Student: I want to learn which surface a 94-residue minibinder covers on its target, the auto-transporter adhesin head GIN domain-containing protein from Lacinutrix, and what makes that binder better. Here are the two starting sequences.
Target: MLKQSAYRDSVKQNINLIKMMDSVQMNVLKSNQVMSVFSKSKTVRIEIYDGGQLDGDRITLKANDKTLLTNFETKAEPKVVNLELNAKKTALVLTANNVGTMSTNTAVIEIFVDGQKIRALTNLKTNESTQVDLYLK
Starting binder: QTIIRYQKGGGQMIFSLNQYRNGNGSGLVVLRPRLTEEIKKDPEAVKELLEDAKEFLEELEELAENEEDEDVKEDLEDAIDLIEELVEELEALQ

Modelled complex:
Amino acid sequence: MLKQSAYRDSVKQNINLIKMMDSVQMNVLKSNQVMSVFSKSKTVRIEIYDGGQLDGDRITLKANDKTLLTNFETKAEPKVVNLELNAKKTALVLTANNVGTMSTNTAVIEIFVDGQKIRALTNLKTNESTQVDLYLK
Amino acid sequence: QTIIRYQKGGGQMIFSLNQYRNGNGSGLVVLRPRLTEEIKKDPEAVKELLEDAKEFLEELEELAENEEDEDVKEDLEDAIDLIEELVEELEALQ
């Protein structure tokens, strides 16, 4: 009964913690990490907004080799980017152009995919970048 | 919604799997170390990352084998394919 093993109990505990936080599912995405997201739809909506104090944080966003936002100042109002996935893998790279008064550039990326919302919190130093891969199933 | 959390090394080389829900189905988010040029040029880092990737792959394969929900199982198999590609890339660097 592998479902009832000590390993399964550990997985169950983690799932319960996430369910208690369902309204705020947040992935912390560091510069040394890639977050991979799978989509059945070729259309994906991205919303980017400030993750902390409004302190002049600016970002550059690329999808593969195409620049979508250049030196864009994040605000409380979400910036909407709609993507058409025309390849199996789309690498979204977010680069911090500066840091604000908080010593780091903090942004929230919300990815709307297959009827769900996935959140990533970024916390980057100037010229650091992080990556989200969007895979088309 | 976190199924497995795995951490290795100095806290920067993390593989994790998060589950999210949409109505009657679910989806997965995979976090993995970024394969940077600095890592590619460091044989010790490549070896360490390869070992971690193989351990994570074993966990994913066990989860997929035991998963009864076919939609979740399909998502786990997609994650397995992703990690298998990383393992192959790392093996080619050795």
């Amino acid at each position: 009964m592998l479902k009832q093993s000590a390993y399964r109990d550990s997985v169950k505990q983690n799932i319960n913690l996430i369910k208690m936080m369902d309204s705020v599912q947040m992935n912390v995405l560091k510069s040394n990490q890639v977050m991979s997201v799978f989509s059945k739809s070729k259309t994906v909506r991205i919303e980017i907004y400030d993750g902390g104090q409004l302190d002049g944080d600016r970002i550059t966003l690329k999808a593969n080799d195409k620049t979508l936002l250049t030196n864009f100042e994040t605000k409380a109002e979400p910036k909407v980017v709609n993507l058409e996935l025309n390849a199996k893998k789309t690498a979204l790279v977010l680069t911090a152009n500066n840091v604000g008064t908080m010593s780091t550039n903090t942004a929230v990326i919300e990815i709307f995919v297959d009827g769900q919302k996935i959140r990533a919190l970024t916390n980057l130093k100037t010229n650091e970048s992080t990556q989200v891969d969007l895979y088309l199933k | 919604q976190t199924i497995i959390r795995y951490q290795k090394g100095g806290g920067q080389m993390i593989f994790s799997l998060n589950q999210y829900r949409n109505g009657n189905g679910s989806g997965l988010v995979v976090l993995r170390p970024r394969l940077t040029e600095e890592i590619k040029k460091d044989p010790e880092a490549v070896k360490e990352l390869l070992e971690d990737a193989k351990e994570f792959l074993e966990e994913l394969e066990e989860l997929a084998e035991n998963e009864e929900d076919e939609d979740v199982k399909e998502d786990l198999e997609d994650a397995i394919d992703l990690i298998e590609e990383l393992v192959e890339e790392l093996e080619a660097l050795q």

Tutor: The covered surface has two parts. One is a helical patch on the target, from Y7 to M21. The other is a set of target strands and loops, mainly N27 to F38 and D114 to R119, with K40, D133, Y135 and K137 at the edge. The binder lays strands 2 and 3 along those target strands. Its V30, R32 and R34 pair backbone to backbone with the target's S36, V34 and N32, while D75 on its helix 3 forms a salt bridge with the target's K137. All structures and outcomes here come from a prediction model; no assay has tested them.

Student: The first variant is R5I+G27A. R5 is on binder strand 1 and G27 on strand 3, and neither has a steady contact with the target. What happens?

Tutor: It ranks higher than the start, so it becomes the baseline. I5 still touches nothing on the target, but A27 now packs against the target's Q116. Elsewhere, binder N22 bonds to the backbone of the target's G115, and D71 pairs with its K40. Alanine's small methyl group probably gives Q116 something to rest on that glycine lacks, though the two mutations are not separated.

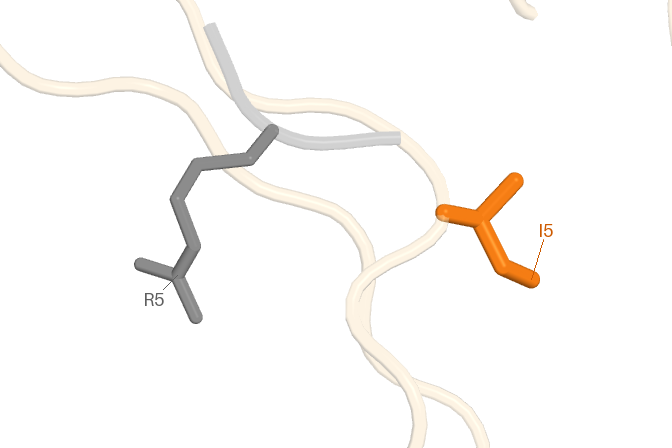
Close-up of R5I, with the old side chain gray, the new one orange and the target blue; no target residue is close enough to be drawn. Dashes in these pictures mark polar contacts in a single prediction; the description keeps to bonds found in a majority of the models.

Student: Next is M13F+L82F. M13, on strand 2, has no steady contact, and L82, on helix 3, packs against the target's Y135.

Tutor: Computed binding goes down by a wide margin, and the baseline stays. F82 keeps Y135 and adds the target's S36, while F13 finds no steady partner. Meanwhile, binder Q12 loses its side-chain bond to the target's N32, and N18 loses its bond to N27. Those losses may matter more than the added aromatic contact, but the pair doesn't show which phenylalanine is to blame.

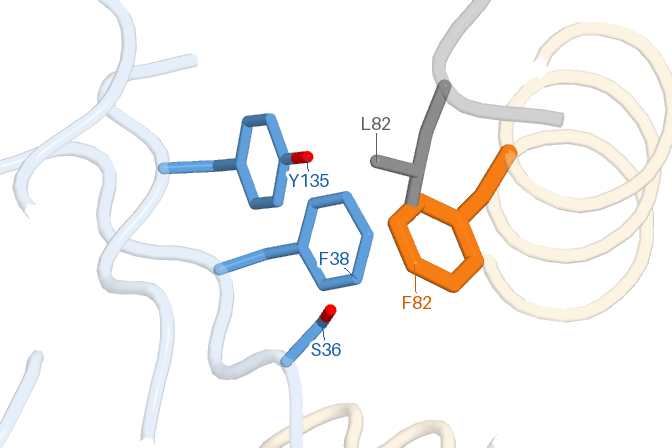
Close-up of L82F, with target residues S36, F38 and Y135.

Student: What about N22A+V30E? On strand 2, the N22 side chain bonds to the target's Q116 and to the backbone of G115. V30, on strand 3, pairs through its backbone with S36.

Tutor: This variant scores below the baseline, which is kept. A22 makes only a backbone bond to Q116, so the side-chain bonds are gone. E30 keeps its backbone pairing with S36, so a broken pairing is not the explanation there. Losing the polar asparagine and putting a charge in place of a greasy valine could each contribute.

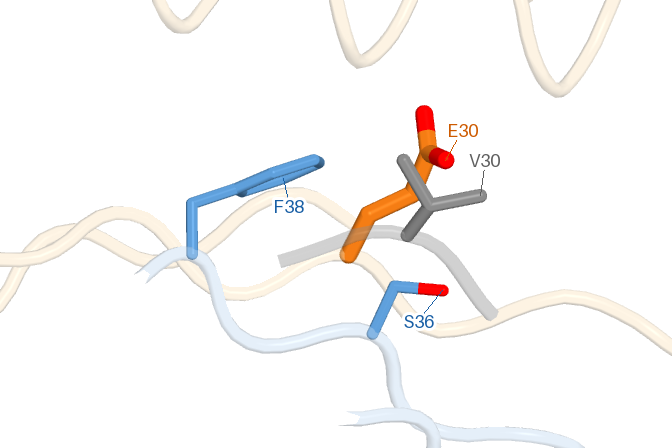
Close-up of V30E, with target residues S36 and F38.

Student: Then S26T+V30N, both on strand 3. S26 only grazes the target's Q116, and V30 has the same backbone pairing as before.

Tutor: It falls far below the baseline, so nothing carries forward. N30 still pairs with S36, T26 makes only slight contact with D114 and Q116, and binder L82 even gains contact with the target's F38. The contact list doesn't account for so large a drop. One inference is that a polar side chain is a poor substitute for valine at position 30, as with glutamate, but S26T is a possible culprit too.

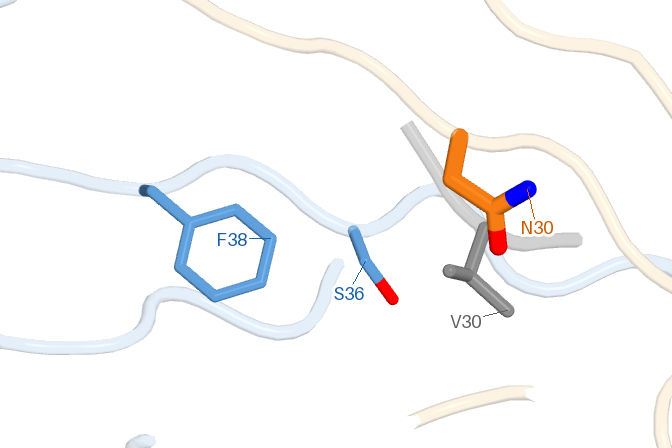
Close-up of V30N, with target residues S36 and F38.

Student: Now Y20L+S26A. Y20, on strand 2, bonds to the target's N27 and packs against Q116 and I118. S26 is still only grazing Q116.

Tutor: The variant ranks lower, and the baseline holds. L20 has just a light touch on Q116 and I118 and no bond to N27, while A26 behaves much like S26. Leucine is greasy but has neither tyrosine's hydroxyl nor its flat ring, which probably explains the thinner contact.

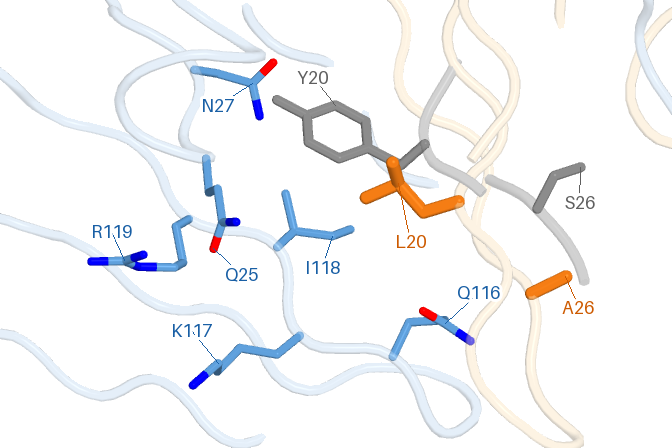
Close-up of Y20L and S26A, with target residues Q25, N27, Q116, K117, I118 and R119.

Student: How does L28I+L82E do? L28, on strand 3, sits lightly against the target's S36 and F38, and L82 packs against Y135.

Tutor: There is no real change in score, so the baseline stays. I28 packs more firmly on F38. E82 bonds to S36 and keeps Y135, but it sits near the target's D133, which is also negative. A new bond and a like-charge clash may roughly cancel.

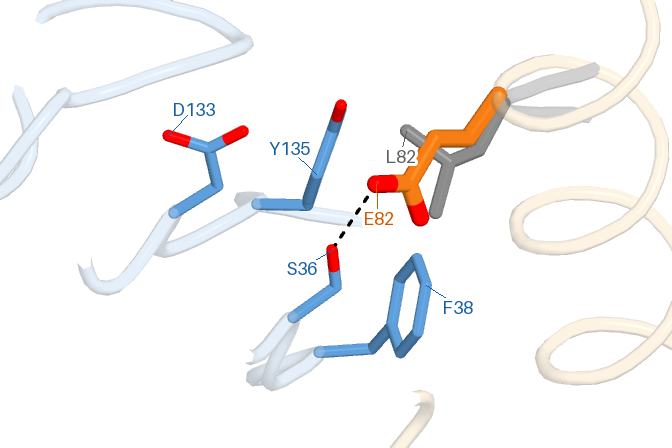
Close-up of L82E, with target residues S36, F38, D133 and Y135.

Student: And L31F+R32Y, neighbors on strand 3? L31 packs against the target's M35. R32 pairs by backbone with V34, packs on it, and forms a salt bridge with D133, though it also lies close to the target's positive K89.

Tutor: Computed binding stays level, and neither mutation is adopted. F31 reaches L29 as well as M35. Y32 keeps V34 but gives up the salt bridge, along with the repulsion from K89. That mix of gains and losses fits a flat result.

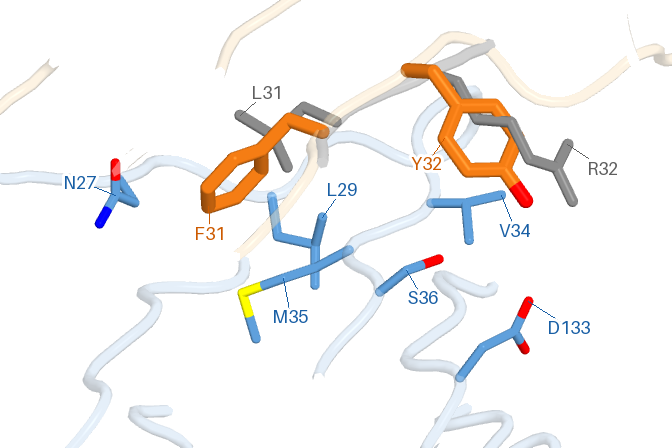
Close-up of R32Y and L31F, with target residues N27, L29, V34, M35, S36 and D133.

Student: Next, I3G+Y20N. I3, on strand 1, has no steady contact, while Y20 has its bond to N27 and its packing on Q116 and I118.

Tutor: It scores below the baseline, which is unchanged. N20 packs only on Q116, and G3 merely brushes the target's I18. Asparagine is polar but small, so it probably cannot cover what tyrosine's ring covers. I3G may also play a part.

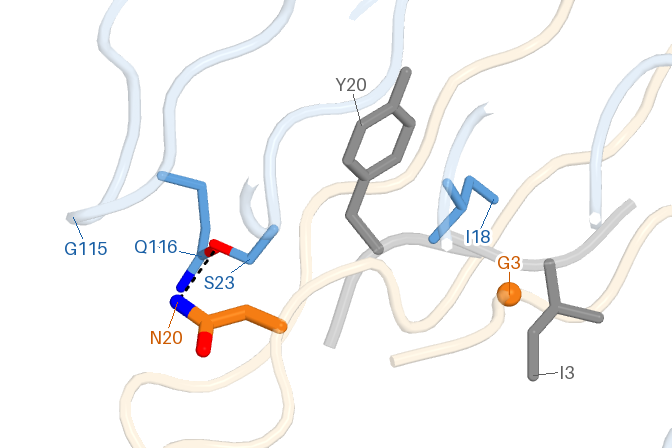
Close-up of Y20N and I3G, with target residues I18, S23, G115 and Q116.

Student: What about N22Y+S26T? N22 holds the G115 backbone and Q116 through its side chain, and S26 grazes Q116.

Tutor: Down again in the ranking, so the baseline remains. Y22 packs on the target's K117 but makes neither of the old bonds, and T26 still only grazes Q116. The larger ring seems a poor trade for asparagine's compact polar group, with the caveat that S26T is present as well.

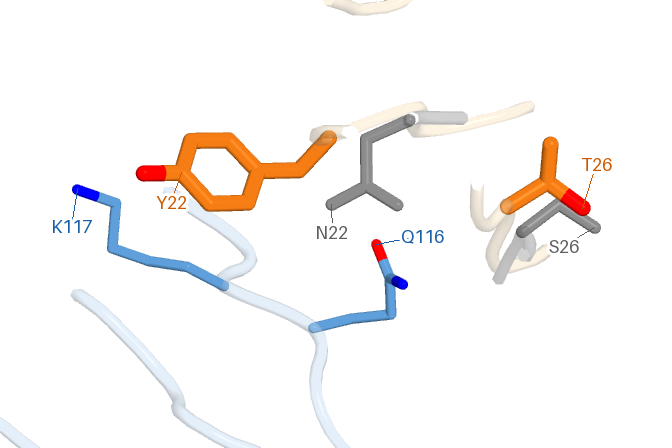
Close-up of N22Y and S26T, with target residues Q116 and K117.

Student: Then D71Y+L82F, both on helix 3. D71 forms a salt bridge with the target's K40, and L82 packs on Y135.

Tutor: Predicted binding is weaker than the baseline's, and the baseline stands. Y71 barely reaches K40, and F82 touches S36 and Y135. Replacing a negative side chain with a neutral one removes the attraction to a lysine, which is a likely part of the loss; L82F may add to it.

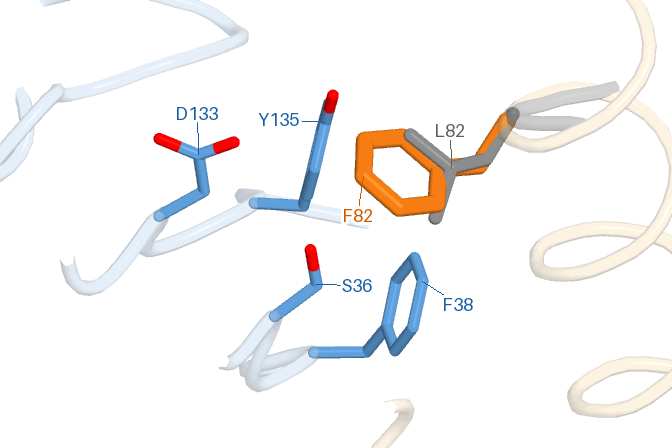
Close-up of L82F, with target residues S36, F38, D133 and Y135.

Student: Consider A27G+L31K on strand 3. A27 packs on the target's Q116, and L31 on M35.

Tutor: The result is a near tie, so the baseline is retained. G27 loses its contact with Q116. K31 still packs on M35 and adds a side-chain bond to the backbone of the target's V28. Lysine's long chain can be greasy along its length and polar at its tip, which may be why it is tolerated here.

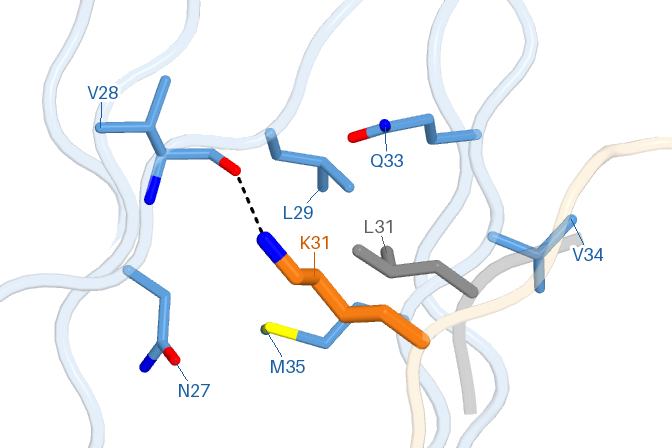
Close-up of L31K, with target residues N27, V28, L29, Q33, V34 and M35.

Student: Now Q12A+N18Q. Q12 sits in a loop and contacts the target's N32 through a backbone bond, a side-chain bond and packing. N18, on strand 2, bonds to N27.

Tutor: This one ranks higher than the baseline and replaces it. A12 keeps the backbone bond to N32 and packs on the target's N14, while Q18 keeps the bond to N27. Binder R21 also gains a backbone bond to Q116, and L31 reaches N27. It seems the Q12 side chain is dispensable as long as the backbone bond remains, but the credit belongs to the pair.

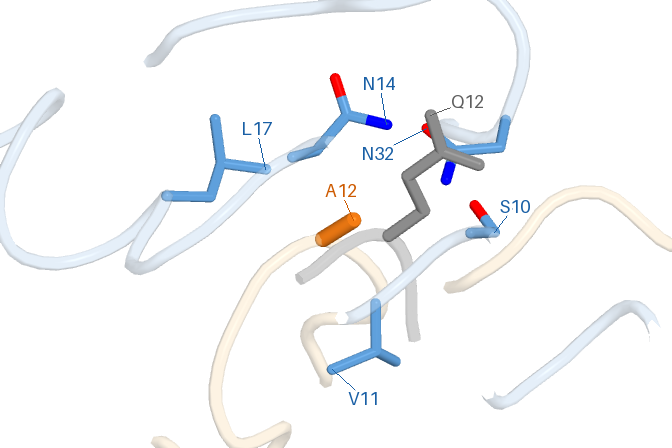
Close-up of Q12A, with target residues S10, V11, N14, L17 and N32.

Student: On that new baseline, what does S26A+L82P do? S26 lightly touches the target's D114 and Q116, and L82 packs on Y135.

Tutor: It comes out even with the baseline, which is kept. P82 touches S36, F38 and Y135, and A26 grazes Q116. Other contacts are traded: binder V30 gains F38, while Y20 loses its packing on Q116. Nothing in the contacts points clearly either way.

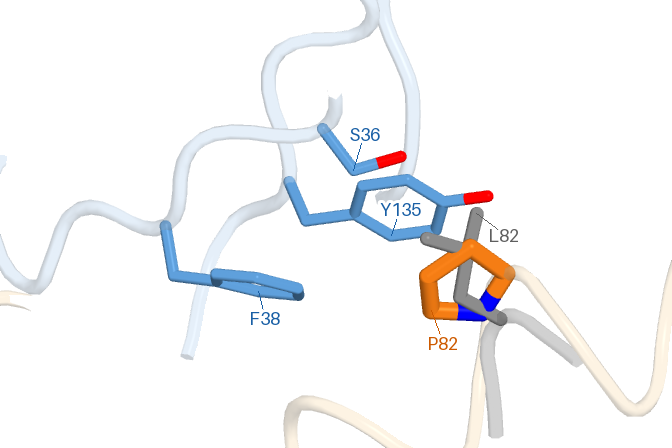
Close-up of L82P, with target residues S36, F38 and Y135.

Student: Next is A27Y+R34H. A27 packs on Q116. R34, in a loop, pairs by backbone with the target's N32, packs on N32, Q33 and V34, and uses its side chain to bond S31 and S129.

Tutor: The score drops far below the baseline, so both mutations are left out. Y27 gathers many contacts, including V37, F38, V113, Q116 and I118, yet Y20 loses its packing on Q116 and R21 its backbone bond there. H34 keeps the backbone pairing but not the serine bonds. A bulky ring at position 27 may crowd its neighbors, though R34H is not ruled out.

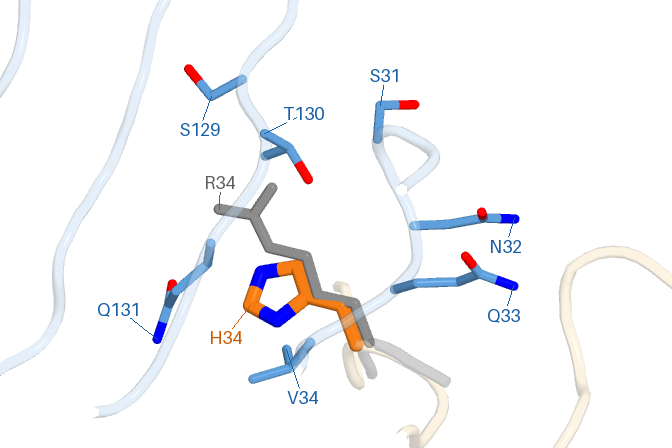
Close-up of R34H, with target residues S31, N32, Q33, V34, S129, T130 and Q131.

Student: And M13G+R34A? M13 now packs on the target's N32, and R34 has the contacts you just heard.

Tutor: Computed binding goes up, and this variant is the new baseline. A34 keeps the backbone pairing and packing with N32 but loses the bonds to S31 and S129, and G13 makes only light contact. Binder G11 gains a backbone bond to N14, and E48 a bond to Y7. Smaller side chains may let the binder settle closer here, but the contacts alone don't prove it.

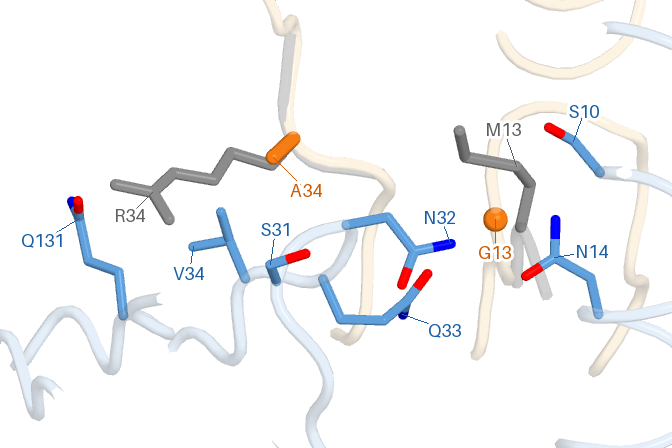
Close-up of R34A and M13G, with target residues S10, N14, S31, N32, Q33, V34 and Q131.

Student: What about A27G+E48R? A27 packs on Q116, and E48, on helix 2, bonds to and packs on the target's Y7.

Tutor: It ranks lower, so the baseline is unchanged. Neither G27 nor R48 has a steady contact, and binder G10 and G11 lose their backbone bonds to N14. Since A27G also appears in a variant that ties, losing E48's hold on Y7 is the likelier cause, but that remains an inference.

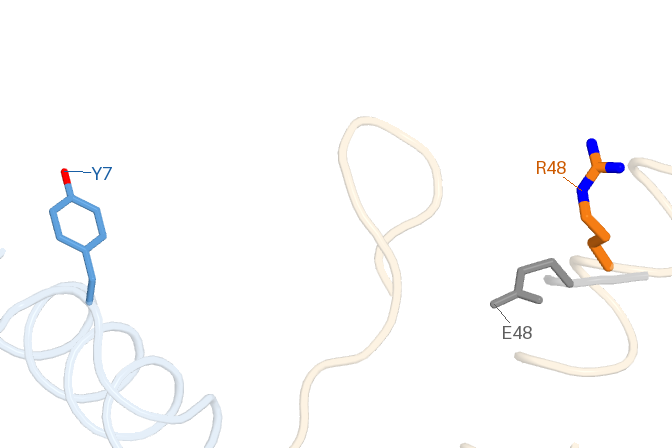
Close-up of E48R, with target residue Y7.

Student: So which design is the overall best?

Tutor: The one carrying R5I, G27A, Q12A, N18Q, M13G and R34A. It ranks far above the start, and the model is confident in its predicted interface.
Final binder: QTIIIYQKGGGAGIFSLQQYRNGNGSALVVLRPALTEEIKKDPEAVKELLEDAKEFLEELEELAENEEDEDVKEDLEDAIDLIEELVEELEALQ

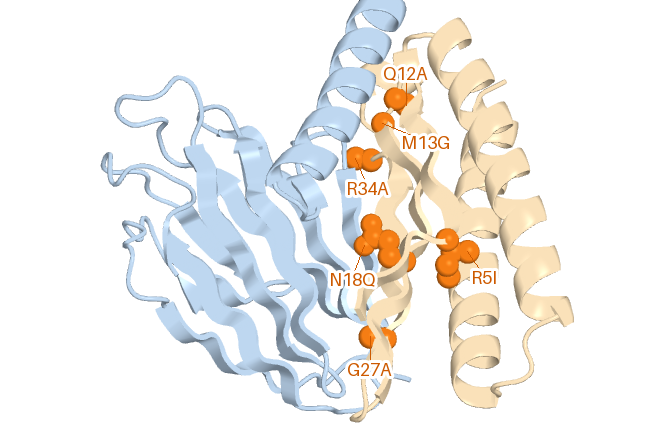
The whole final complex, with the target pale blue, the binder pale orange and the side chains that differ from the start as orange spheres.

Student: What does this target want from a binder?

Tutor: The predictions favor a backbone-paired strand at its center, with V30, R32 and A34 alongside the target's S36, V34 and N32. Position 30 seems to want a greasy side chain, since both polar replacements sit in losing variants. Around the target's Q116, they favor tyrosine at 20, for its ring and hydroxyl together, and asparagine at 22, for its side-chain bonds. Both replacements tried at each of those positions come in variants that score lower.

Near the target's N14 and N32, small residues at 12, 13 and 34 appear in the winning variants, so backbone contact seems to matter more than long side chains. Position 27 also looks best small: alanine is in the final design, glycine gives mixed results, and tyrosine comes with a large drop. At the edges, negative residues suit the target's lysines, as with D71 at K40 and D75 at K137, while E48 suits Y7.

Some positions are forgiving. L31 accepts phenylalanine or lysine in variants that tie, and L82 does the same with glutamate or proline, whereas phenylalanine at 82 appears only in losing ones. The main things to avoid are polar groups at 30, bulk at 27 and loss of the negative charge at 71. Because the mutations come in pairs, each lesson is a well-supported guess at best, and a laboratory test could still overturn it.